Side-chain swaps in a minibinder against a bacterial PIN-family protein

The target was a putative toxin component of a bacterial toxin-antitoxin system, from the PIN family.

Target sequence, possibly a single domain of the protein: MGTRIVLDTNVLVAALRSSAGASHAILQRVHERKLTPLLSVPLLMEYEDVLKRPGLLPHLSESDIDVVLDQFASRAVEQRIYFAWRPFLPDPKDDMLVELALAGKASHVITHNVRDLTPARKLGLRILTPRDFIAEATIHDIAYHPDS

Starting minibinder sequence: SPLEKQFTDEEKQKGAEAFSALVKKEFGIEKYSLSDRDAGVLAALVKMLPSPEELREGIEMFIMSKHKGKLSADRIIAEVRRLHQ

Structure prediction before any mutation:
Amino acid sequence: MGTRIVLDTNVLVAALRSSAGASHAILQRVHERKLTPLLSVPLLMEYEDVLKRPGLLPHLSESDIDVVLDQFASRAVEQRIYFAWRPFLPDPKDDMLVELALAGKASHVITHNVRDLTPARKLGLRILTPRDFIAEATIHDIAYHPDS
Amino acid sequence: SPLEKQFTDEEKQKGAEAFSALVKKEFGIEKYSLSDRDAGVLAALVKMLPSPEELREGIEMFIMSKHKGKLSADRIIAEVRRLHQ
Repeated sequence: MGTRIVLDTNVLVAALRSSAGASHAILQRVHERKLTPLLSVPLLMEYEDVLKRPGLLPHLSESDIDVVLDQFASRAVEQRIYFAWRPFLPDPKDDMLVELALAGKASHVITHNVRDLTPARKLGLRILTPRDFIAEATIHDIAYHPDS
Repeated sequence: SPLEKQFTDEEKQKGAEAFSALVKKEFGIEKYSLSDRDAGVLAALVKMLPSPEELREGIEMFIMSKHKGKLSADRIIAEVRRLHQ
């Protein structure tokens, strides 16, 4: 089991739009079992709804997106949310990410919208962009570099 | 599973309609693709979990189980009933 994380939907969108970026690198680490993403049913339904929006991922069919989500879910740990506590964030959607991270004891929430989630840092969560997360993970893997 | 194959097309349609109504109400999603096997599982959930609360939990377990490749009507029904003891 890898490091426990929560992925904002915008990270999955970016990962599927480009294979060259840090968002795609995060998704590869999930596939390789180096990261353990958390899922709740509301988050999974949001992933499916957003990823299947017409024109958003024009080179992927709905069945391609189903395969992606099935592979992602196979690496994920389901966390059922029973919390009455609601963090006060500008976007109510972001409350769902924080609640999942707290319930499942994730160390990180990875998002392109760090600013919107900044208040959650007071709860002990690291809120990082994909790029900053990859940079942090590379520092911890200093004992081996596959570039040789 | 054998349970999933017991249902008529009408019963499968009722299962799919229960799912679609919940998903629209709870998540605002208008369309969700369901296979014939999915509809059979949902028919079983509607039949065996008649209270609205139990059916809602069963449908939530259906969603996660489907994507995890572990979809089983019998497993979902047993787990929902265990939680409501």

All structures were computed, and every verdict on binding came from a prediction of the interface rather than a measurement.

1. The predicted binding call for K68F against the target was a large loss. Lys68, in the binder's fourth helix, had rested against the target's Ala73 and hydrogen-bonded to the backbone of Ala73 and Ala76. Phenylalanine reached the target's Leu39, Ala73 and Glu78, but its ring could supply no such bonds. Polar anchoring apparently mattered more here than added nonpolar surface, and the starting design remained the current lead.

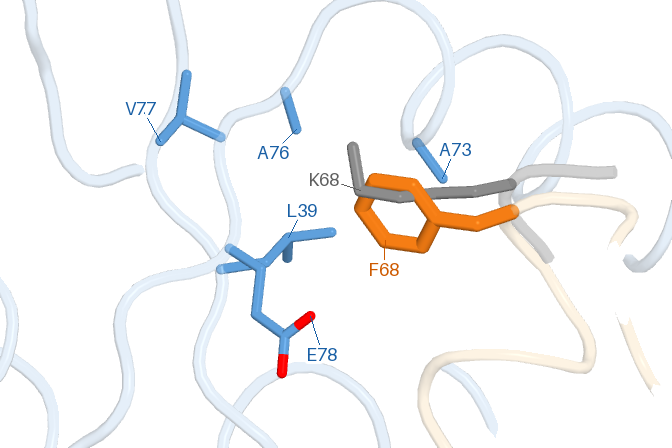
The K68F swap beside target residues Leu39, Ala73, Ala76, Val77 and Glu78, with the old side chain in gray, the new one in orange and the target's residues in blue. These views use one predicted model apiece and draw its polar contacts as dashes; the text follows the consensus of the predictions, so the two can differ.

2. As a variant of the current lead, I63F was predicted to be a much weaker binder. Ile63, also in the fourth helix, had fitted against the target's Val41 and Met45. With phenylalanine there, the binder could not be placed reliably on the target. The larger, rigid ring probably did not fit the space that isoleucine filled, and the swap was dropped.

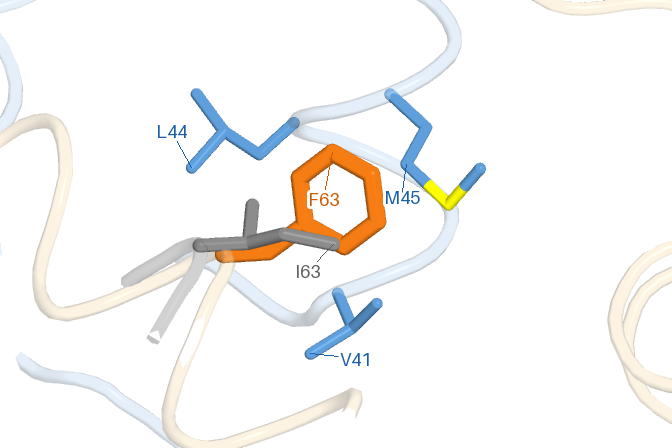
The I63F swap, with Val41, Leu44 and Met45 of the target.

3. For the E57H/E60N variant, modelled binding persisted about unchanged. In the binder's fourth helix, Glu57 had formed a salt bridge with the target's Arg80, and histidine instead lay against that arginine and hydrogen-bonded to it. Asn60 touched the target's Val41 as Glu60 had. Both positions thus kept their partners while shedding negative charge, and the current lead was retained.

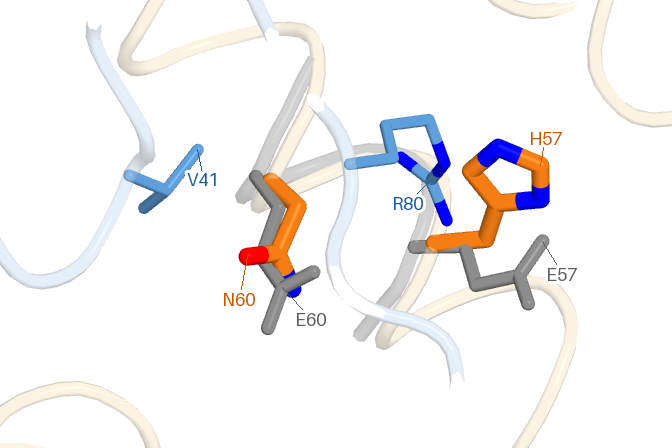
The E57H and E60N swaps, with the target's Val41 and Arg80.

4. With F27L, predicted binding suffered. Phe27, in the binder's second helix, had covered a nonpolar patch formed by the target's Val41, Pro42 and Met45. Leucine still met Pro42 and Met45 but no longer reached Val41. The breadth of the aromatic ring therefore seemed to count, beyond hydrophobicity alone, and phenylalanine was kept.

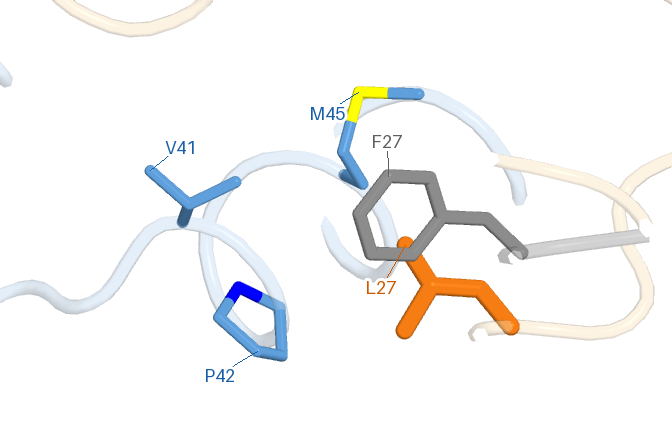
The F27L swap, with the target's Val41, Pro42 and Met45.

5. The computed effect of E57Q on binding, judged against the current lead, was roughly neutral. Glutamine, similar in size to glutamate but uncharged, gave up the salt bridge to the target's Arg80 and found no lasting partner. The bridge evidently contributed little, as is common for ion pairs that compete with water. The swap was not carried forward.

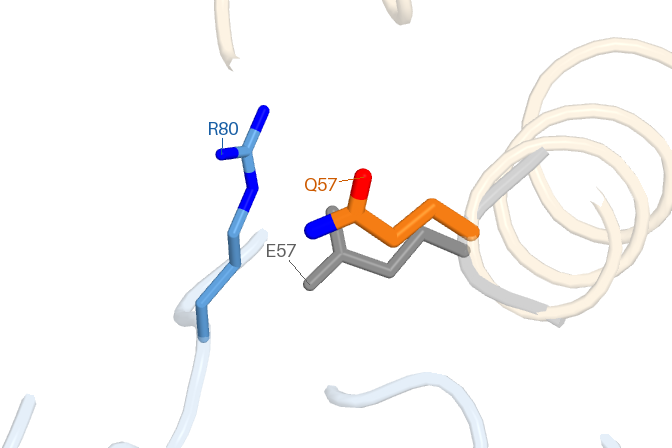
The E57Q swap, with Arg80 of the target.

6. The predicted call for Y32R/I63F was a loss. Tyr32, in a binder loop, had lain against the target's Met45 and Glu48 and hydrogen-bonded to Glu48, whereas arginine touched only Lys52. The binder settled differently, with Phe63 meeting the target's Leu44, Met45 and Glu48 but not Val41. Its Lys66 and Lys70 formed salt bridges with the target's Glu48 and Asp70, respectively, and its His67 reached Asp66, while its Met64 left Leu39. The setback was milder than with I63F alone, perhaps because this rearrangement made room for the ring, but the pair was discarded.

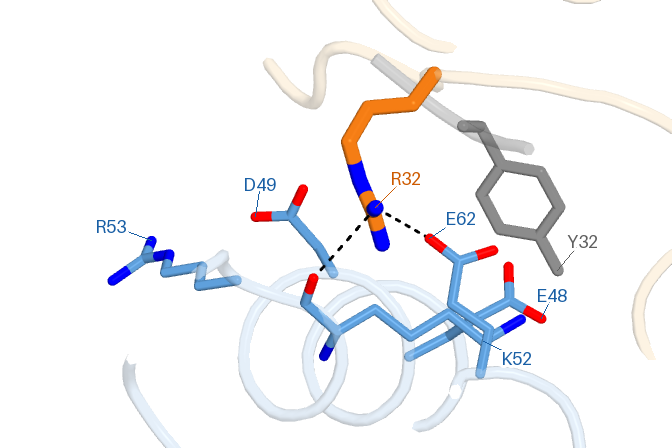
The Y32R swap, with the old binder laid onto the new pose and the target's Glu48, Asp49, Lys52, Arg53 and Glu62 drawn.

7. Relative to the current lead, E60K was predicted to be a stronger binder. Lysine lay against the target's Val41 just as glutamate had, so no new partner at this position explained the gain. Positive charge may have suited a target face rich in acidic residues, while the long hydrocarbon stem still covered the valine. Merely removing the negative charge, alongside E57H in round 3, had not helped. The E60K design became the current lead.

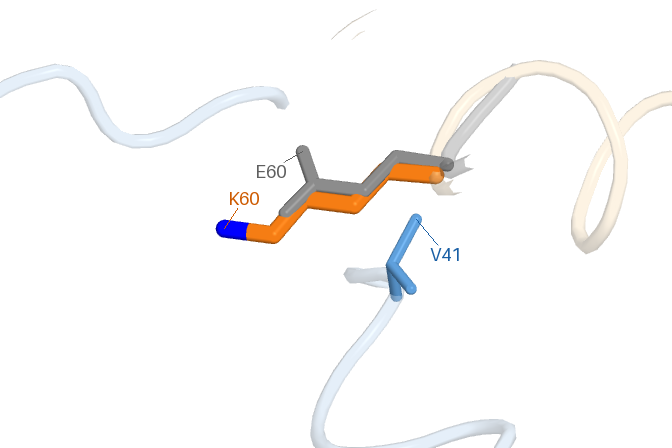
The E60K swap, with Val41 of the target.

8. For the E79D variant, binding probably stayed much the same. In the current lead, Glu79 of the binder's fifth helix formed a salt bridge with the target's Arg80. The shorter aspartate did not sustain it, and the binder's Met64 also lost a contact with the target's Ser40. As in round 5, a bridge to Arg80 appeared dispensable, and the current lead stood.

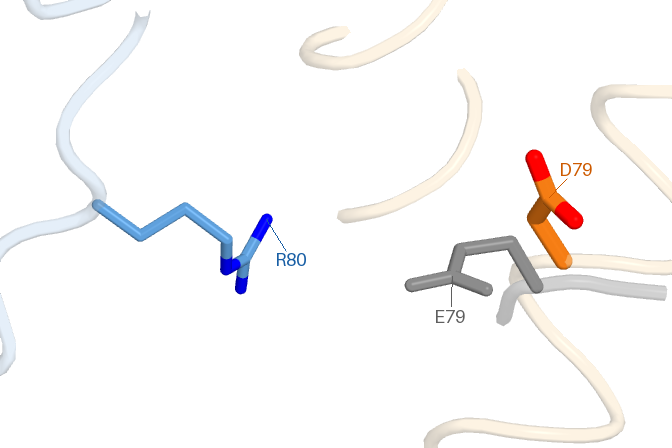
The E79D swap, with Arg80 of the target.

9. In the case of M64I/K68Q, predicted binding suffered severely, and no dependable arrangement of the complex emerged. The binder's flexible Met64 had spread across the target's Leu39, Ser40, Val41, Leu44 and Glu78, a span that the shorter, branched isoleucine might not cover. Glutamine was likewise shorter than the binder's Lys68 and lacked its charge, which may have weakened the hold on the target backbone at Ala73 and Ala76. The blame could not be divided, and neither swap was kept.

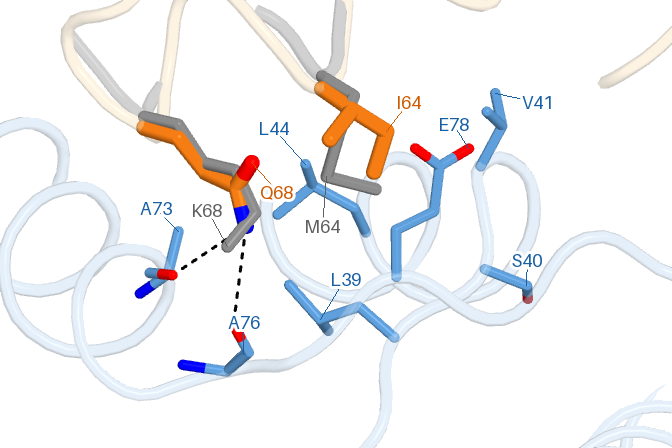
The M64I and K68Q swaps, with the target's Leu39, Ser40, Val41, Leu44, Ala73, Ala76 and Glu78.

10. The modelled effect of V23I/L83I on binding was about neutral. In the binder's second helix, Ile23 met the target's Met45 as valine had. In the fifth helix, Leu83 had only grazed the target's Arg80 and Tyr82, and isoleucine grazed just Arg80. These conservative exchanges left the interface largely as it was, and the current lead did not change.

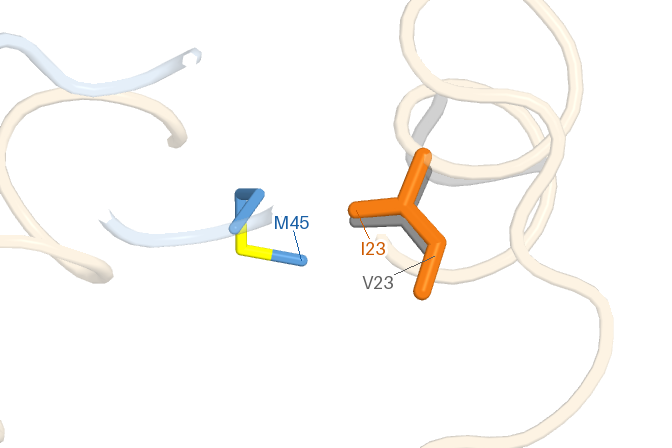
The V23I swap, with Met45 of the target.

11. The computed binding call for I63L/E79Q was a large loss, and the binder's position on the target became uncertain. Its Ile63 had contacted the target's Val41 and Met45, and its Glu79 had paired with Arg80. Since that salt bridge had been lost harmlessly in round 8, I63L was the likelier cause, though it was not tested alone. Leucine matches isoleucine in volume but branches farther from the backbone, which would matter at a site sensitive to shape. Both swaps were set aside.

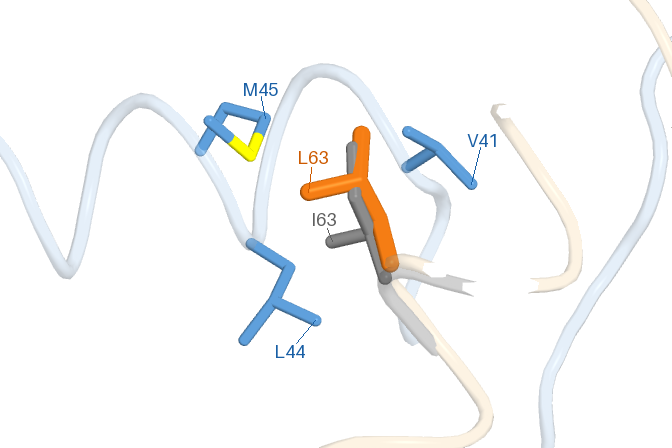
The I63L swap, with the target's Val41, Leu44 and Met45.

12. As a variant of the current lead, L22F/V23I was expected to bind more strongly. Position 22, in the binder's second helix, made no persistent target contact with either side chain. Ile23 kept valine's contact with the target's Met45, and the binder's Met64 let go of Ser40. These contacts did not account for the gain. Because V23I had appeared in a neutral pair in round 10, Phe22 may have helped, perhaps by bracing the binder internally, but it was never isolated. Both swaps joined E60K in the current lead.

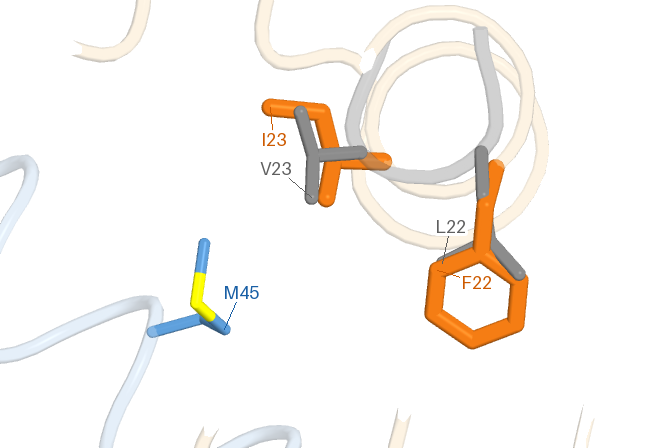
The L22F and V23I swaps, with Met45 of the target.

13. For the S35T/P52D variant, binding probably deteriorated. Neither the binder's loop position 35 nor position 52 in its fourth helix engaged the target consistently, before or after, so the contacts offered no explanation. Replacing a rigid proline or adding a branched side chain to a loop could have altered the binder's own shape. The pair was not adopted.

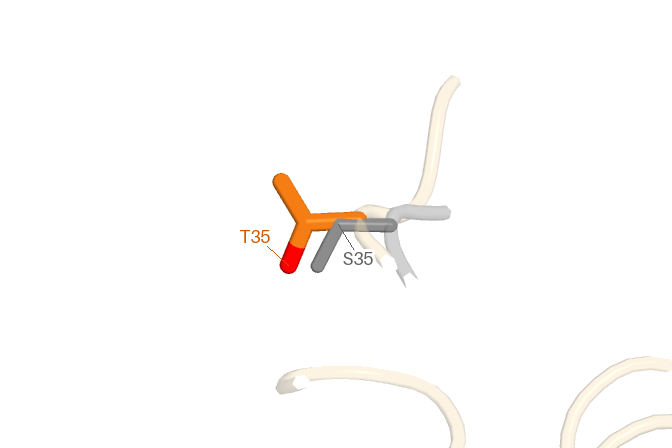
The S35T swap, with no target residue near enough to be drawn.

14. With Q6L, predicted binding suffered badly. Position 6, in the binder's first helix, had no stable contact with the target as glutamine or as leucine. The cause was presumably indirect, possibly a change in how that helix sat against the rest of the binder once its polar side chain was gone. Glutamine was retained.

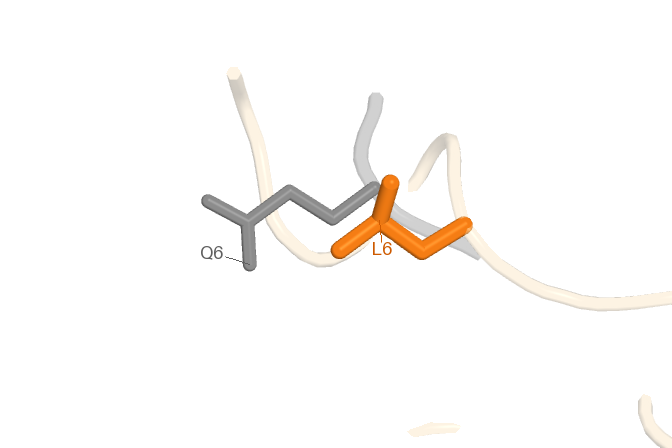
The Q6L swap, with no target residue within drawing range.

15. The computed effect of Q6L/K14A on binding, judged against the current lead, was a reduction. Neither position 6 nor position 14, in the binder's second helix, held on to the target before or after, although the binder's Met64 regained the target's Ser40. The loss was smaller than with Q6L alone, so K14A may have offset part of it, for reasons the contacts left unclear. The current lead stayed in place.

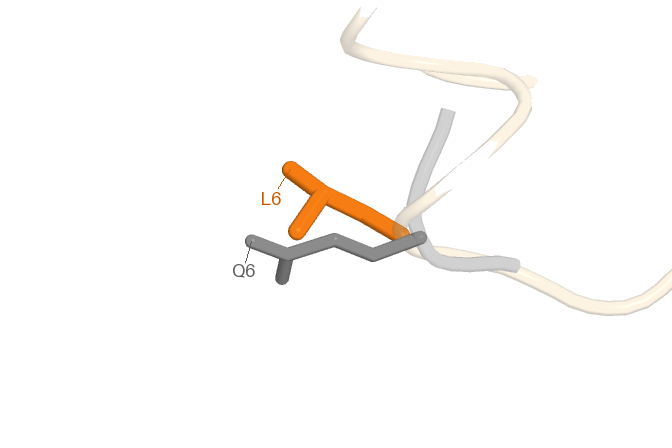
The Q6L swap in the Q6L/K14A variant, with no target residue close enough to show.

16. The predicted call for E57L/K60L was a large loss. Leu57 traded the salt bridge with the target's Arg80 for contact with Tyr82, and Leu60 touched both Val41 and Tyr82. The binder's Glu79 picked up a bridge to Arg80, but its Phe27 slipped off Val41. That slip echoed round 4, and the lysine favored in round 7 was also gone. Either might have contributed, though the two swaps were not separated and both were dropped.

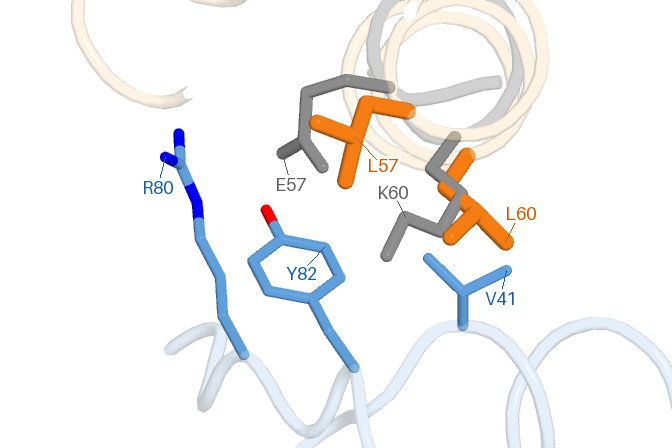
The E57L and K60L swaps, with the target's Val41, Arg80 and Tyr82.

17. Compared with the current lead, F27R/M61W was modelled as a far weaker binder. Arg27 kept the target's Met45 and formed a salt bridge with Glu46, but abandoned Val41 and Pro42. The binder's Phe22 came into contact with Met45, while Trp61, in the fourth helix, only brushed the target's Arg80, as methionine had. Uncovering the nonpolar patch was a plausible cause, consistent with F27L, although the bulky tryptophan could have shared the blame. Neither swap was carried forward.

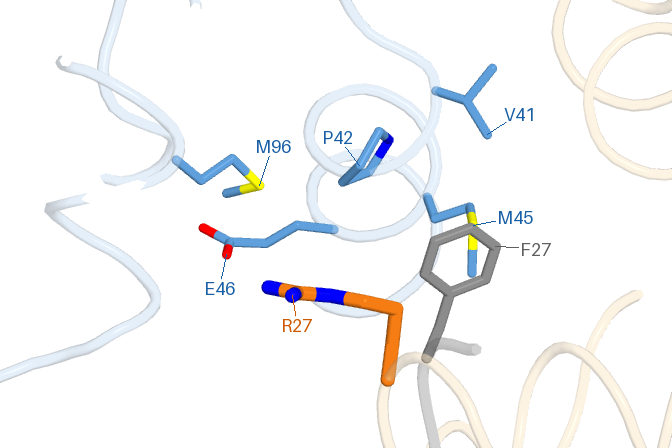
The F27R swap, with the target's Val41, Pro42, Met45, Glu46 and Met96.

18. For the I29Y/S33N variant, binding probably deteriorated sharply. The binder's loop residue Ile29 had lain against the target's Met45 and Asp49, and tyrosine kept these and added Glu46. Asn33 hydrogen-bonded to the target's Glu62, which serine had scarcely reached, and the binder's Ile63 gained Leu44. The added contacts did not explain the loss, though larger side chains may have strained the loop. The current lead was kept.

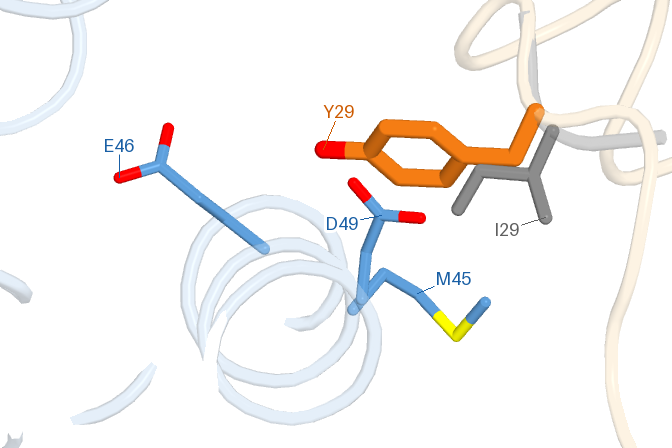
The I29Y swap, with the target's Met45, Glu46 and Asp49.

The best design overall was the one from round 12, carrying L22F/V23I/E60K. It was predicted to bind far better than the starting design, and its interface was modelled with confidence.

Final sequence: SPLEKQFTDEEKQKGAEAFSAFIKKEFGIEKYSLSDRDAGVLAALVKMLPSPEELREGIKMFIMSKHKGKLSADRIIAEVRRLHQ

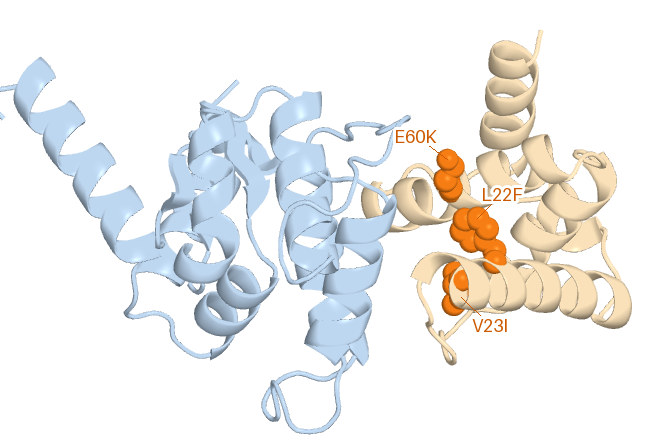
The whole final complex, with the target in pale blue, the binder in pale orange and the side chains that differ from the start as orange spheres.

The predictions favored a binder that closely covered the target's nonpolar patch around Val41, Pro42, Leu44 and Met45. On the binder, this meant a broad aromatic ring at position 27 and isoleucine at 63, supported by aliphatic side chains at 23 and 29 and a long, flexible methionine at 64, although positions 29 and 64 were varied only alongside other swaps. Around the patch, the favored design hydrogen-bonded through Tyr32 to the target's Glu48, through the never-varied His67 to Glu48 and Asp70, and through Lys68 to the backbone of Ala73 and Ala76. Lysine was preferred to glutamate at binder position 60, and Phe22 with Ile23 was favored as a pair, whereas the individual salt bridges to the target's Arg80 seemed optional.

The predictions weighed against a smaller or charged residue at binder position 27, a differently shaped one at 63, an aromatic ring in place of Lys68, and paired leucines at 57 and 60. They also discouraged enlarging loop residues 29 and 33 together, or treating positions away from the interface, such as Gln6, as free to change. Above all, they favored preserving the nonpolar fit and its bordering hydrogen bonds over adding new contacts.